Student: The site centers on a strand valine followed by two glutamates, in an RNase H type-1 domain-containing protein from Fagaceae.

The target is: MKQDIIYPPVKWTPPPKPVYKANFDAALFEHVGLAGLGVVLRDSGGNVIAALSEKIKLPQTVELAEALAARRAVIFAAELSIFKVMVEGDCLRVIQALNGQGSCLTMFGHVVEETRRLGSCLELCSFHHVKREGNKLAHSLARRAVLSANVDVWVEELPEDLDAVFQGDFAM

The starting minibinder is: MSPIQRLSAILMAKIDSFSISEARTVLPALKELVRIIQKAVRDGDGGEDDQERLREGVIAFGAVRMALIKKIEREQ

Computed backbone of the complex, before any changes:
């Protein structure tokens, strides 16, 4: 297995103890005017602490949808008394904006500025870009959100249909 | 602030006052409570207002449970 990799696949990796990892993603359902937000929190052992699927009105851009998902990830961590968190997403523009300084003048800039502020209230909050392959569970939660009435939350569990995606993050 | 949110806030403020033995006793009860609430949410029990209260409970008691786990890890 490891001998057959020229570039190691970008797989999800657990955070170091005592930090948690929040992965976020957004999915657009343009044909019905909706978007889905997906968030999953995992500990250093890769165990799911909590997960969320949220249906929202379709934002004007994919970057705005992704920024809203990032904001939801920070809020969700705080709601669950998690104050040391690495926040990961696969939208490079949003991650770069979150790691920038000063005013963000994009359409999604106010969400980014609020997200930075919320993160600064935590003990540790860092923002990291990850490729889609390391963000599969959050992506599945975001796509699943179209099935929600409004928001679905799972604590220490996942919806049954996502177990294979979860196990795949640890397959080598 | 809903009654569930008020209860959660009180319990969160008292985390450090739990003995390790009390925390270990409470943890499995909270796990079972959260499991039961999550089942009620999945089953669509009650009306929309009840569903909102149940989702609040999942998060609120999940947070208390997380805080107790961290307390035990910190003080062992």
């Amino acid at each position: 297995m490891k001998q057959d990799i020229i570039y190691p696949p970008v797989k999800w990796t657990p955070p170091p103890k005592p930090v948690y990892k929040a992965n976020f993603d957004a999915a657009l359902f343009e044909h019905v005017g909706l978007a889905g937000l997906g968030v999953v929190l995992r500990d250093s052992g890769g165990n799911v602490i909590a997960a969320l699927s949220e249906k929202i009105k379709l934002p004007q851009t994919v970057e705005l949808a992704e920024a809203l998902a990032a904001r939801r990830a920070v809020i969700f961590a705080a709601e669950l008394s998690i104050f040391k968190v690495m926040v990961e997403g696969d939208c490079l523009r949003v991650i770069q904006a979150l790691n920038g300084q000063g005013s963000c003048l994009t359409m999604f800039g106010h969400v980014v500025e609020e997200t930075r502020r919320l993160g600064s209230c935590l003990e540790l909050c860092s923002f990291h870009h990850v490729k889609r392959e390391g963000n599969k569970l959050a992506h599945s939660l975001a796509r699943r959100a179209v099935l929600s009435a409004n928001v679905d939350v799972w604590v220490e569990e996942l919806p049954e249909d996502l177990d294979a995606v979860f196990q795949g993050d640890f397959a080598m | 602030m809903s009654p569930i949110q008020r209860l959660s806030a009180i319990l969160m403020a008292k985390i450090d006052s739990f003995s390790i033995s009390e925390a270990r006793t409470v943890l499995p009860a909270l796990k079972e409570l959260v499991r039961i609430i999550q089942k009620a949410v999945r089953d669509g029990d009650g009306g929309e207002d009840d569903q909102e209260r149940l989702r609040e409970g999942v998060i609120a008691f999940g947070a208390v449970r997380m805080a107790l786990i961290k307390k035990i890890e910190r003080e062992q």

Tutor: That is target Val155, which faces binder helices 2 and 3. All structures and binding outcomes here are computed rather than measured.

Student: The first trial makes Ala63Ile and Arg65Lys in binder helix 3. The alanine rests on target Leu80, and the arginine forms a salt bridge with target Glu156. What happens?

Tutor: It ranks far lower, with no reliable pose. Isoleucine may be too bulky there, though neither mutation is isolated. The start remains the reference, our best design so far.

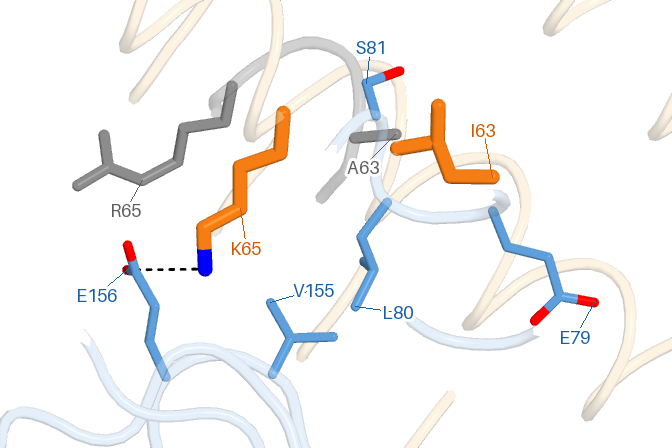
Ala63Ile and Arg65Lys near target Leu80 and Glu156, with old side chains gray, new ones orange and target residues blue. Dashes in these pictures mark polar contacts in a single prediction; the text goes by what most predictions agree on, which may be fewer bonds.

Student: What about Met66Gln and Lys70Arg, further along helix 3? The methionine touches target Tyr20 and Ile49, and the lysine hydrogen-bonds to target Ser81's backbone.

Tutor: Predicted affinity increases, making this the reference. The glutamine keeps the Ile49 contact and the arginine keeps the backbone bond, so the contacts leave the gain unexplained.

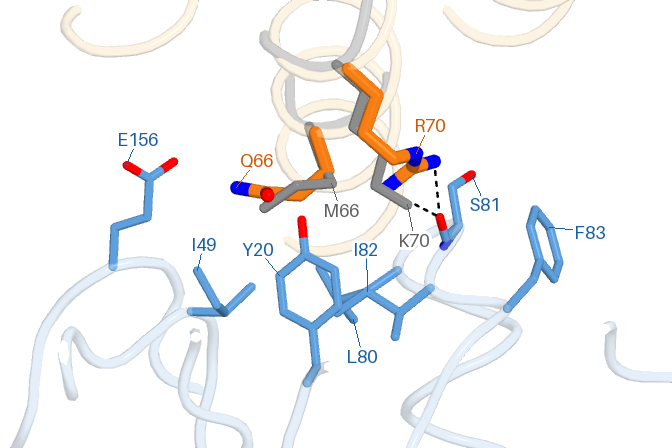
Met66Gln and Lys70Arg beside target Tyr20, Ile49 and Ser81.

Student: And Val58Met, Arg65Gln and Arg70Ile? The old residues contact target Val155, Glu156 and Ser81, respectively.

Tutor: The set is predicted to be neutral and is not kept. Methionine spans target Val153 to Val155, glutamine hydrogen-bonds to Glu156, and isoleucine loses the Ser81 bond. Gains elsewhere, including a salt bridge from binder Lys31 to Glu156, may offset the losses.

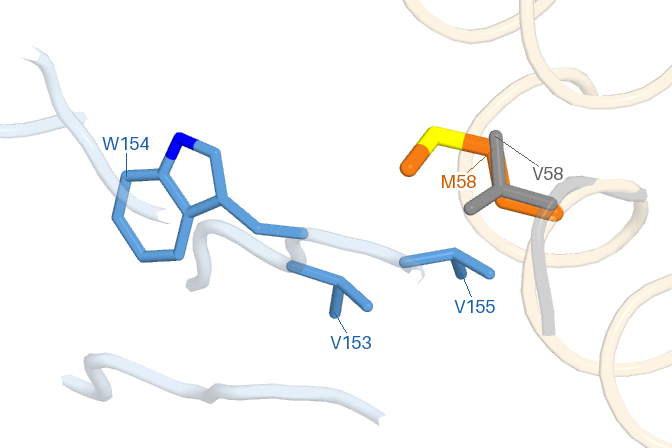
Val58Met against target Val153, Trp154 and Val155.

Student: In helix 2, binder Gln38 hydrogen-bonds to target Glu157 and the Val155 backbone. Suppose Gln38Leu comes with Arg65Gln, at the Glu156 bridge?

Tutor: The calculation strongly disfavors the pair and finds no convincing pose. Leucine's side chain cannot hydrogen-bond and glutamine is uncharged, so both could contribute.

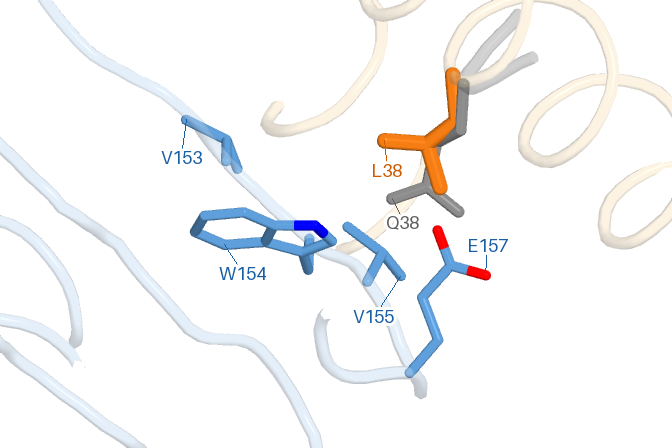
Gln38Leu near target Val155 and Glu157.

Student: How about Arg55Val, Arg65His and Arg70Leu? These helix 3 arginines respectively graze target Val151, pair with Glu156 and bond to Ser81.

Tutor: That design is predicted to bind much more weakly. Valine sits against Val151, but the salt bridge and Ser81 bond disappear, and binder Gln38 shifts to target Val153's backbone. Packing probably cannot replace those polar links.

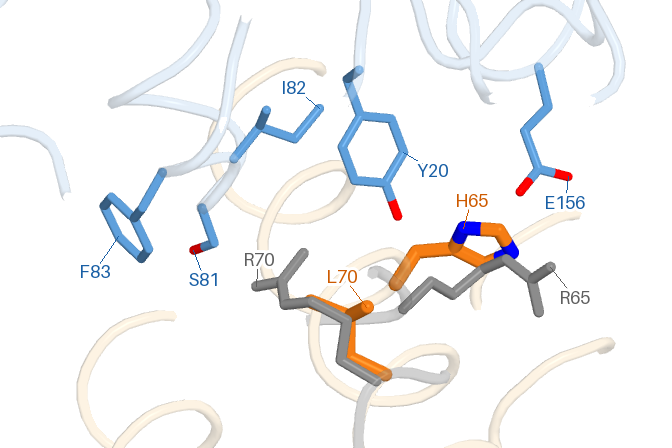
Arg65His and Arg70Leu with target Tyr20, Ser81 and Glu156.

Student: What of Arg65Glu, Gln66Asn and Arg70Lys, where the reference contacts target Glu156, Ile49 and Ser81?

Tutor: Predicted affinity decreases sharply, and the pose is uncertain. A glutamate facing Glu156 plausibly turns attraction into repulsion, although the other mutations may matter too.

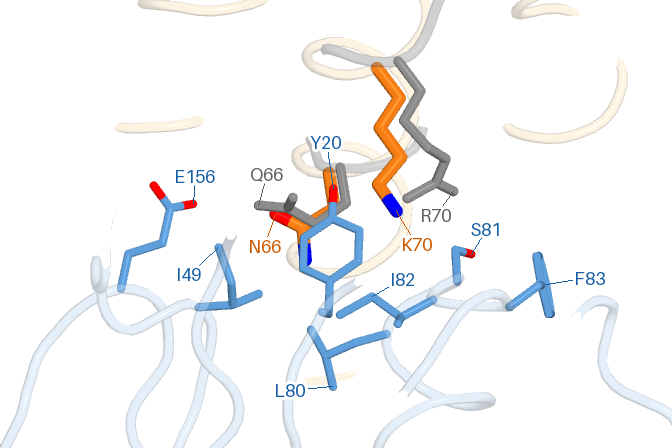
Arg70Lys and Gln66Asn, laid onto the earlier design's pose, near target Ile49 and Ser81.

Student: Next come Arg55Lys and Ala63Ser. The arginine brushes target Val151, while the alanine lies against target Leu80.

Tutor: The pair ranks lower. Lysine hydrogen-bonds to the Val151 backbone, and serine keeps Leu80 while bonding to target Ser81. Those contacts don't explain the drop, though burying a hydroxyl may cost more than its bond returns.

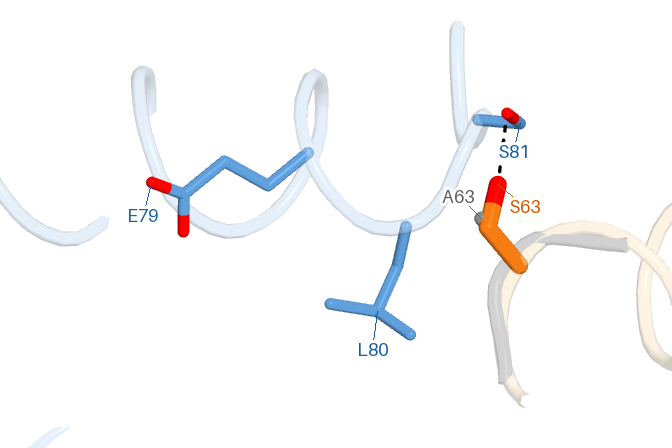
Ala63Ser beside target Leu80 and Ser81.

Student: And Gln38Leu with Ala63Thr, changing the partners of target Val155, Glu157 and Leu80?

Tutor: They are predicted to be strongly deleterious, leaving no dependable pose. Lost glutamine bonds, crowding by the branched threonine, or both could be responsible.

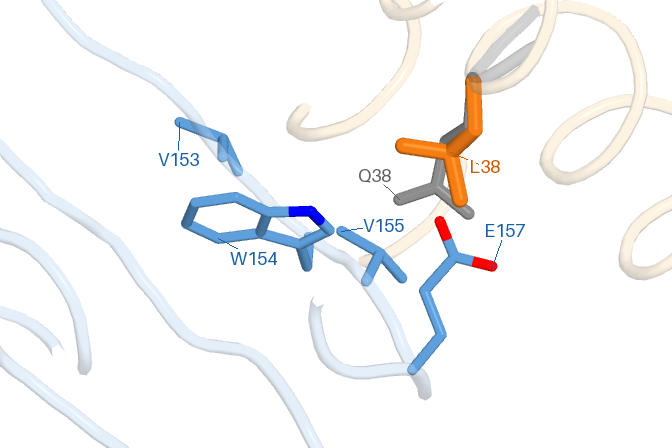
Gln38Leu, overlaid on the earlier design's pose, near target Val155 and Glu157.

Student: What about Gln38Lys, Gln66His and Arg70Met? The first site contacts target Val155 and Glu157, the second Ile49, the third Ser81.

Tutor: This ranks far lower. Lysine keeps the Val155 backbone bond and pairs with Glu157, while histidine bonds to target Tyr20. However, methionine loses the Ser81 bond and binder Val34 leaves Val155, which may outweigh those gains.

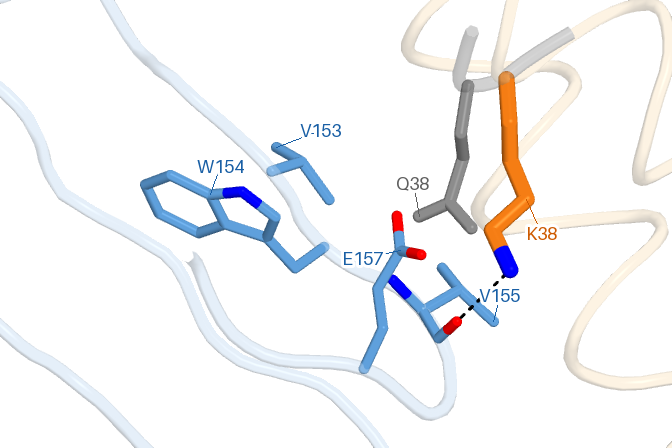
Gln38Lys facing target Val155 and Glu157.

Student: Binder Arg42 forms a salt bridge with target Glu157, and binder Arg55 skims target Val151. How do Arg42Asp and Arg55Asn fare?

Tutor: They are heavily disfavored by the calculation, and no trustworthy pose emerges. Aspartate near Glu157 is a likely source of repulsion.

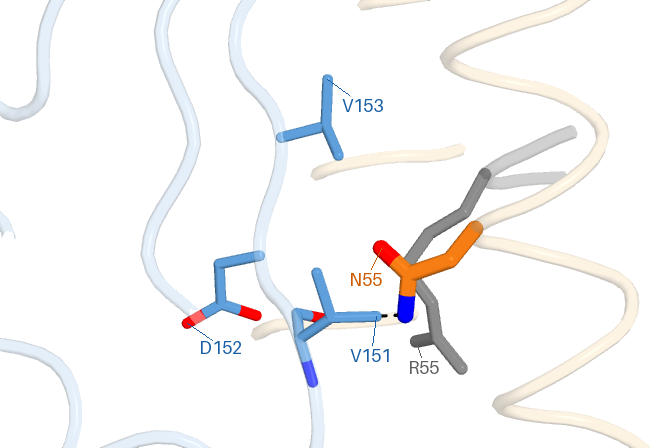
Arg55Asn near target Val151, Asp152 and Val153.

Student: And Arg55Lys, Ala63Gly and Arg70Asn, at the contacts with target Val151, Leu80 and Ser81?

Tutor: This design is predicted to bind more tightly and becomes the reference. Lysine bonds to the Val151 backbone, pairs with target Asp152 and touches Val153. The glycine backbone hydrogen-bonds to Ser81, and asparagine preserves the bond to that residue's backbone. Since the same lysine ranks lower alongside serine, glycine may help by letting the helix approach, but asparagine could also contribute.

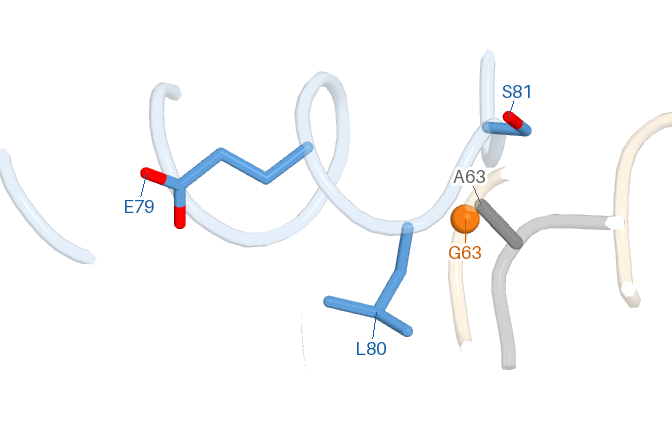
Ala63Gly beside target Glu79, Leu80 and Ser81.

Student: What follows from Gln38Tyr and Asn70Glu? Both old residues bond to target backbone, at Val155 and Ser81.

Tutor: Predicted affinity decreases greatly, with no clear placement of the binder. Tyrosine may be too large, and glutamate's side chain cannot donate a hydrogen bond to a backbone carbonyl.

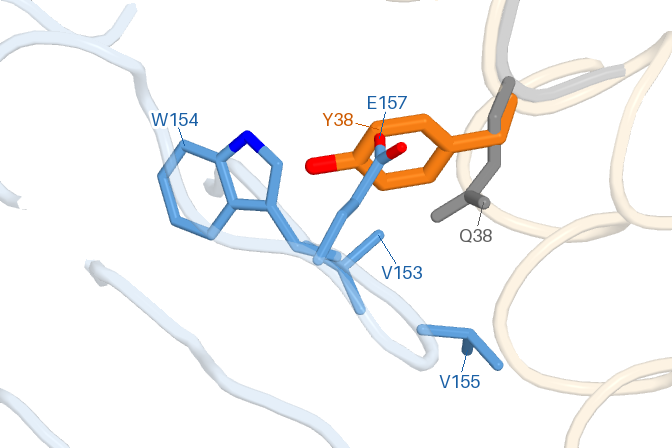
Gln38Tyr, placed on the earlier design's pose, near target Val155 and Glu157.

Student: How about Lys31Arg and Val34Ile in helix 2? The lysine has no steady partner, and the valine touches target Val155.

Tutor: The calculation favors them, and both carry forward. Arginine forms a salt bridge with target Glu156, isoleucine stays on Val155, and binder Gln38 regains a bond to target Glu157 that the previous reference lacks. Longer reach and fuller packing may both help.

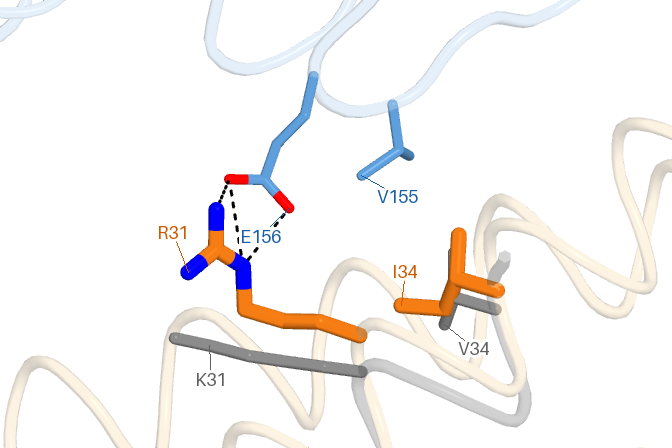
Val34Ile and Lys31Arg with target Val155 and Glu156.

Student: Next are Arg42Ala, Val58Gln and Gly62Ala. The arginine pairs with target Glu157, the valine covers Val153 and Val155, and the glycine grazes Leu80 and Val155.

Tutor: The design is predicted to bind more weakly. Glutamine bonds to the Val153 backbone and binder Ala62 meets Val155, but the Glu157 bridge goes, as does position 58's packing against Val155. Those losses probably dominate.

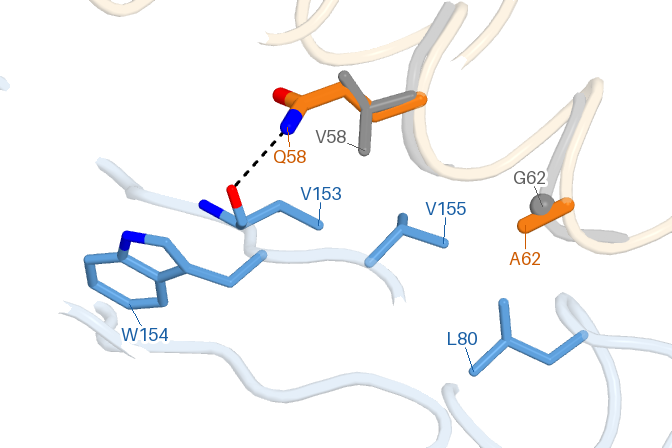
Val58Gln and Gly62Ala near target Leu80, Val153 and Val155.

Student: And Ile34Phe, Gly63Ala and Gln66Val? Isoleucine touches target Val155, glycine bonds to Ser81, and glutamine now bonds to Tyr20 while lying along Leu80 to Ile82.

Tutor: Together they rank far lower. Phenylalanine keeps Val155 and alanine touches Leu80, but valine makes only glancing contact, and binder positions 63 and 70 lose their Ser81 bonds. Helix 3 seems to fit this loop less well.

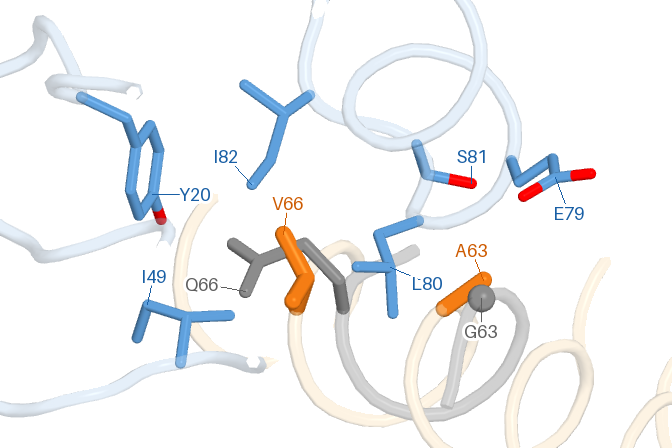
Gln66Val and Gly63Ala beside target Tyr20, Leu80 and Ser81.

Student: What about Thr25Glu in helix 2 and Arg53Asn in helix 3? Neither old residue consistently touches the target.

Tutor: Predicted affinity is about unchanged, so the reference stays. The replacements also lack steady contacts, which probably explains it.

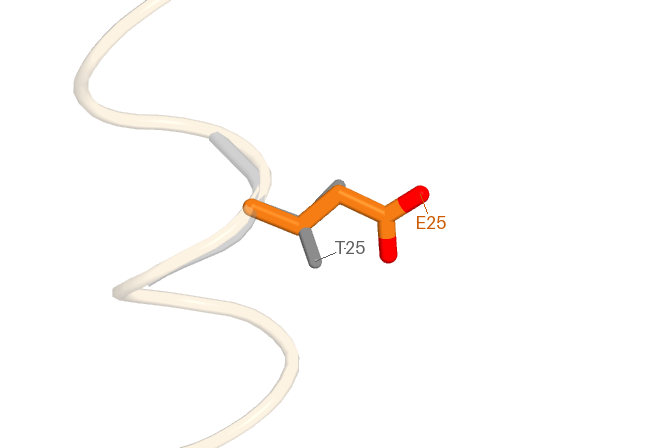
Thr25Glu, with no target residue close enough to draw.

Student: Suppose Thr25Glu comes with Phe61Met, another position without a steady target partner?

Tutor: That ranks about the same and is not kept. Neither new residue engages the target, so the interface is presumably undisturbed.

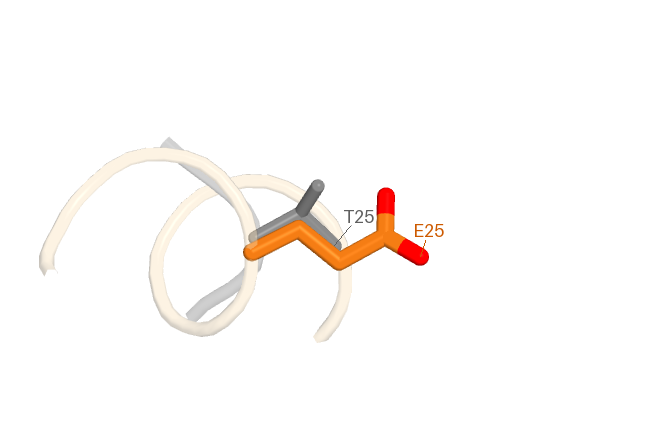
Thr25Glu on the binder, with no target residue in range.

Student: And Arg42Lys with Arg65Lys, at the bridges to target Glu157 and Glu156?

Tutor: They are predicted to be neutral, and the reference stands. Binder Lys65 keeps Glu156, while Lys42 switches to target Glu160. Positive charge appears to matter more here than arginine's shape.

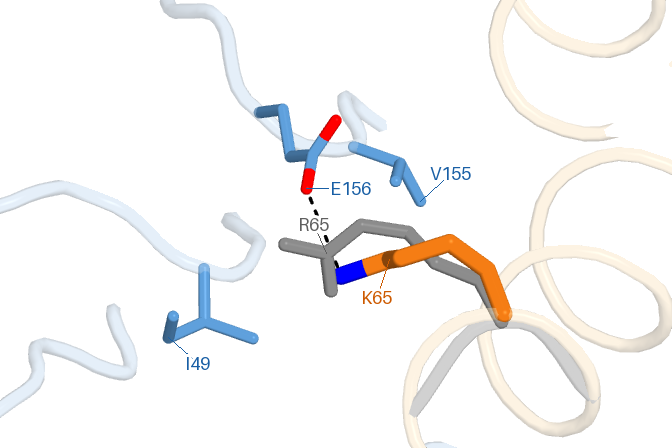
Arg65Lys near target Ile49, Val155 and Glu156.

Student: Which design is best overall?

Tutor: The one carrying Lys31Arg, Val34Ile, Arg55Lys, Ala63Gly, Met66Gln and Lys70Asn. It ranks far higher than the start, with a confidently predicted interface.

Its sequence is: MSPIQRLSAILMAKIDSFSISEARTVLPALRELIRIIQKAVRDGDGGEDDQERLKEGVIAFGGVRQALINKIEREQ

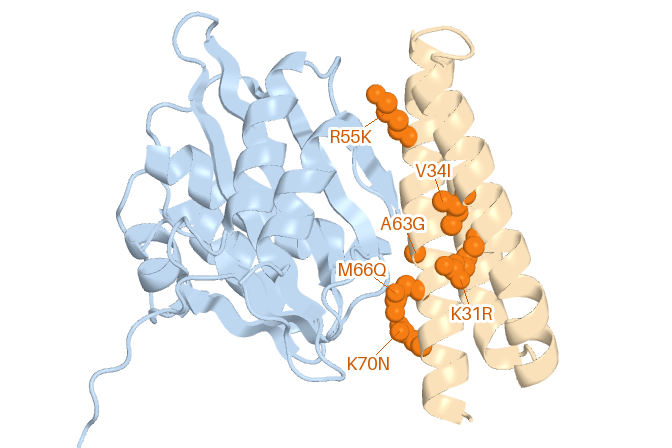
The final complex, with the target pale blue, the binder pale orange and side chains that differ from the start as orange spheres.

Student: So what does this target want from a binder?

Tutor: The predictions favor aliphatic side chains at binder positions 34, 58 and 59, covering target Val153 and Val155. Around them belong positive charges: binder 31 and 65 for target Glu156, 42 for Glu157, and 55 for Asp152. They also favor hydrogen bonds from binder Gln38 to target Val155's backbone, Gln66 to target Tyr20, and Gly63 and Asn70 to target Ser81.

Because the mutations come in groups, individual preferences remain inferences. Still, the predictions argue against replacing binder Gln38, putting acids at 42, 65 or 70, or placing anything larger than alanine at 63.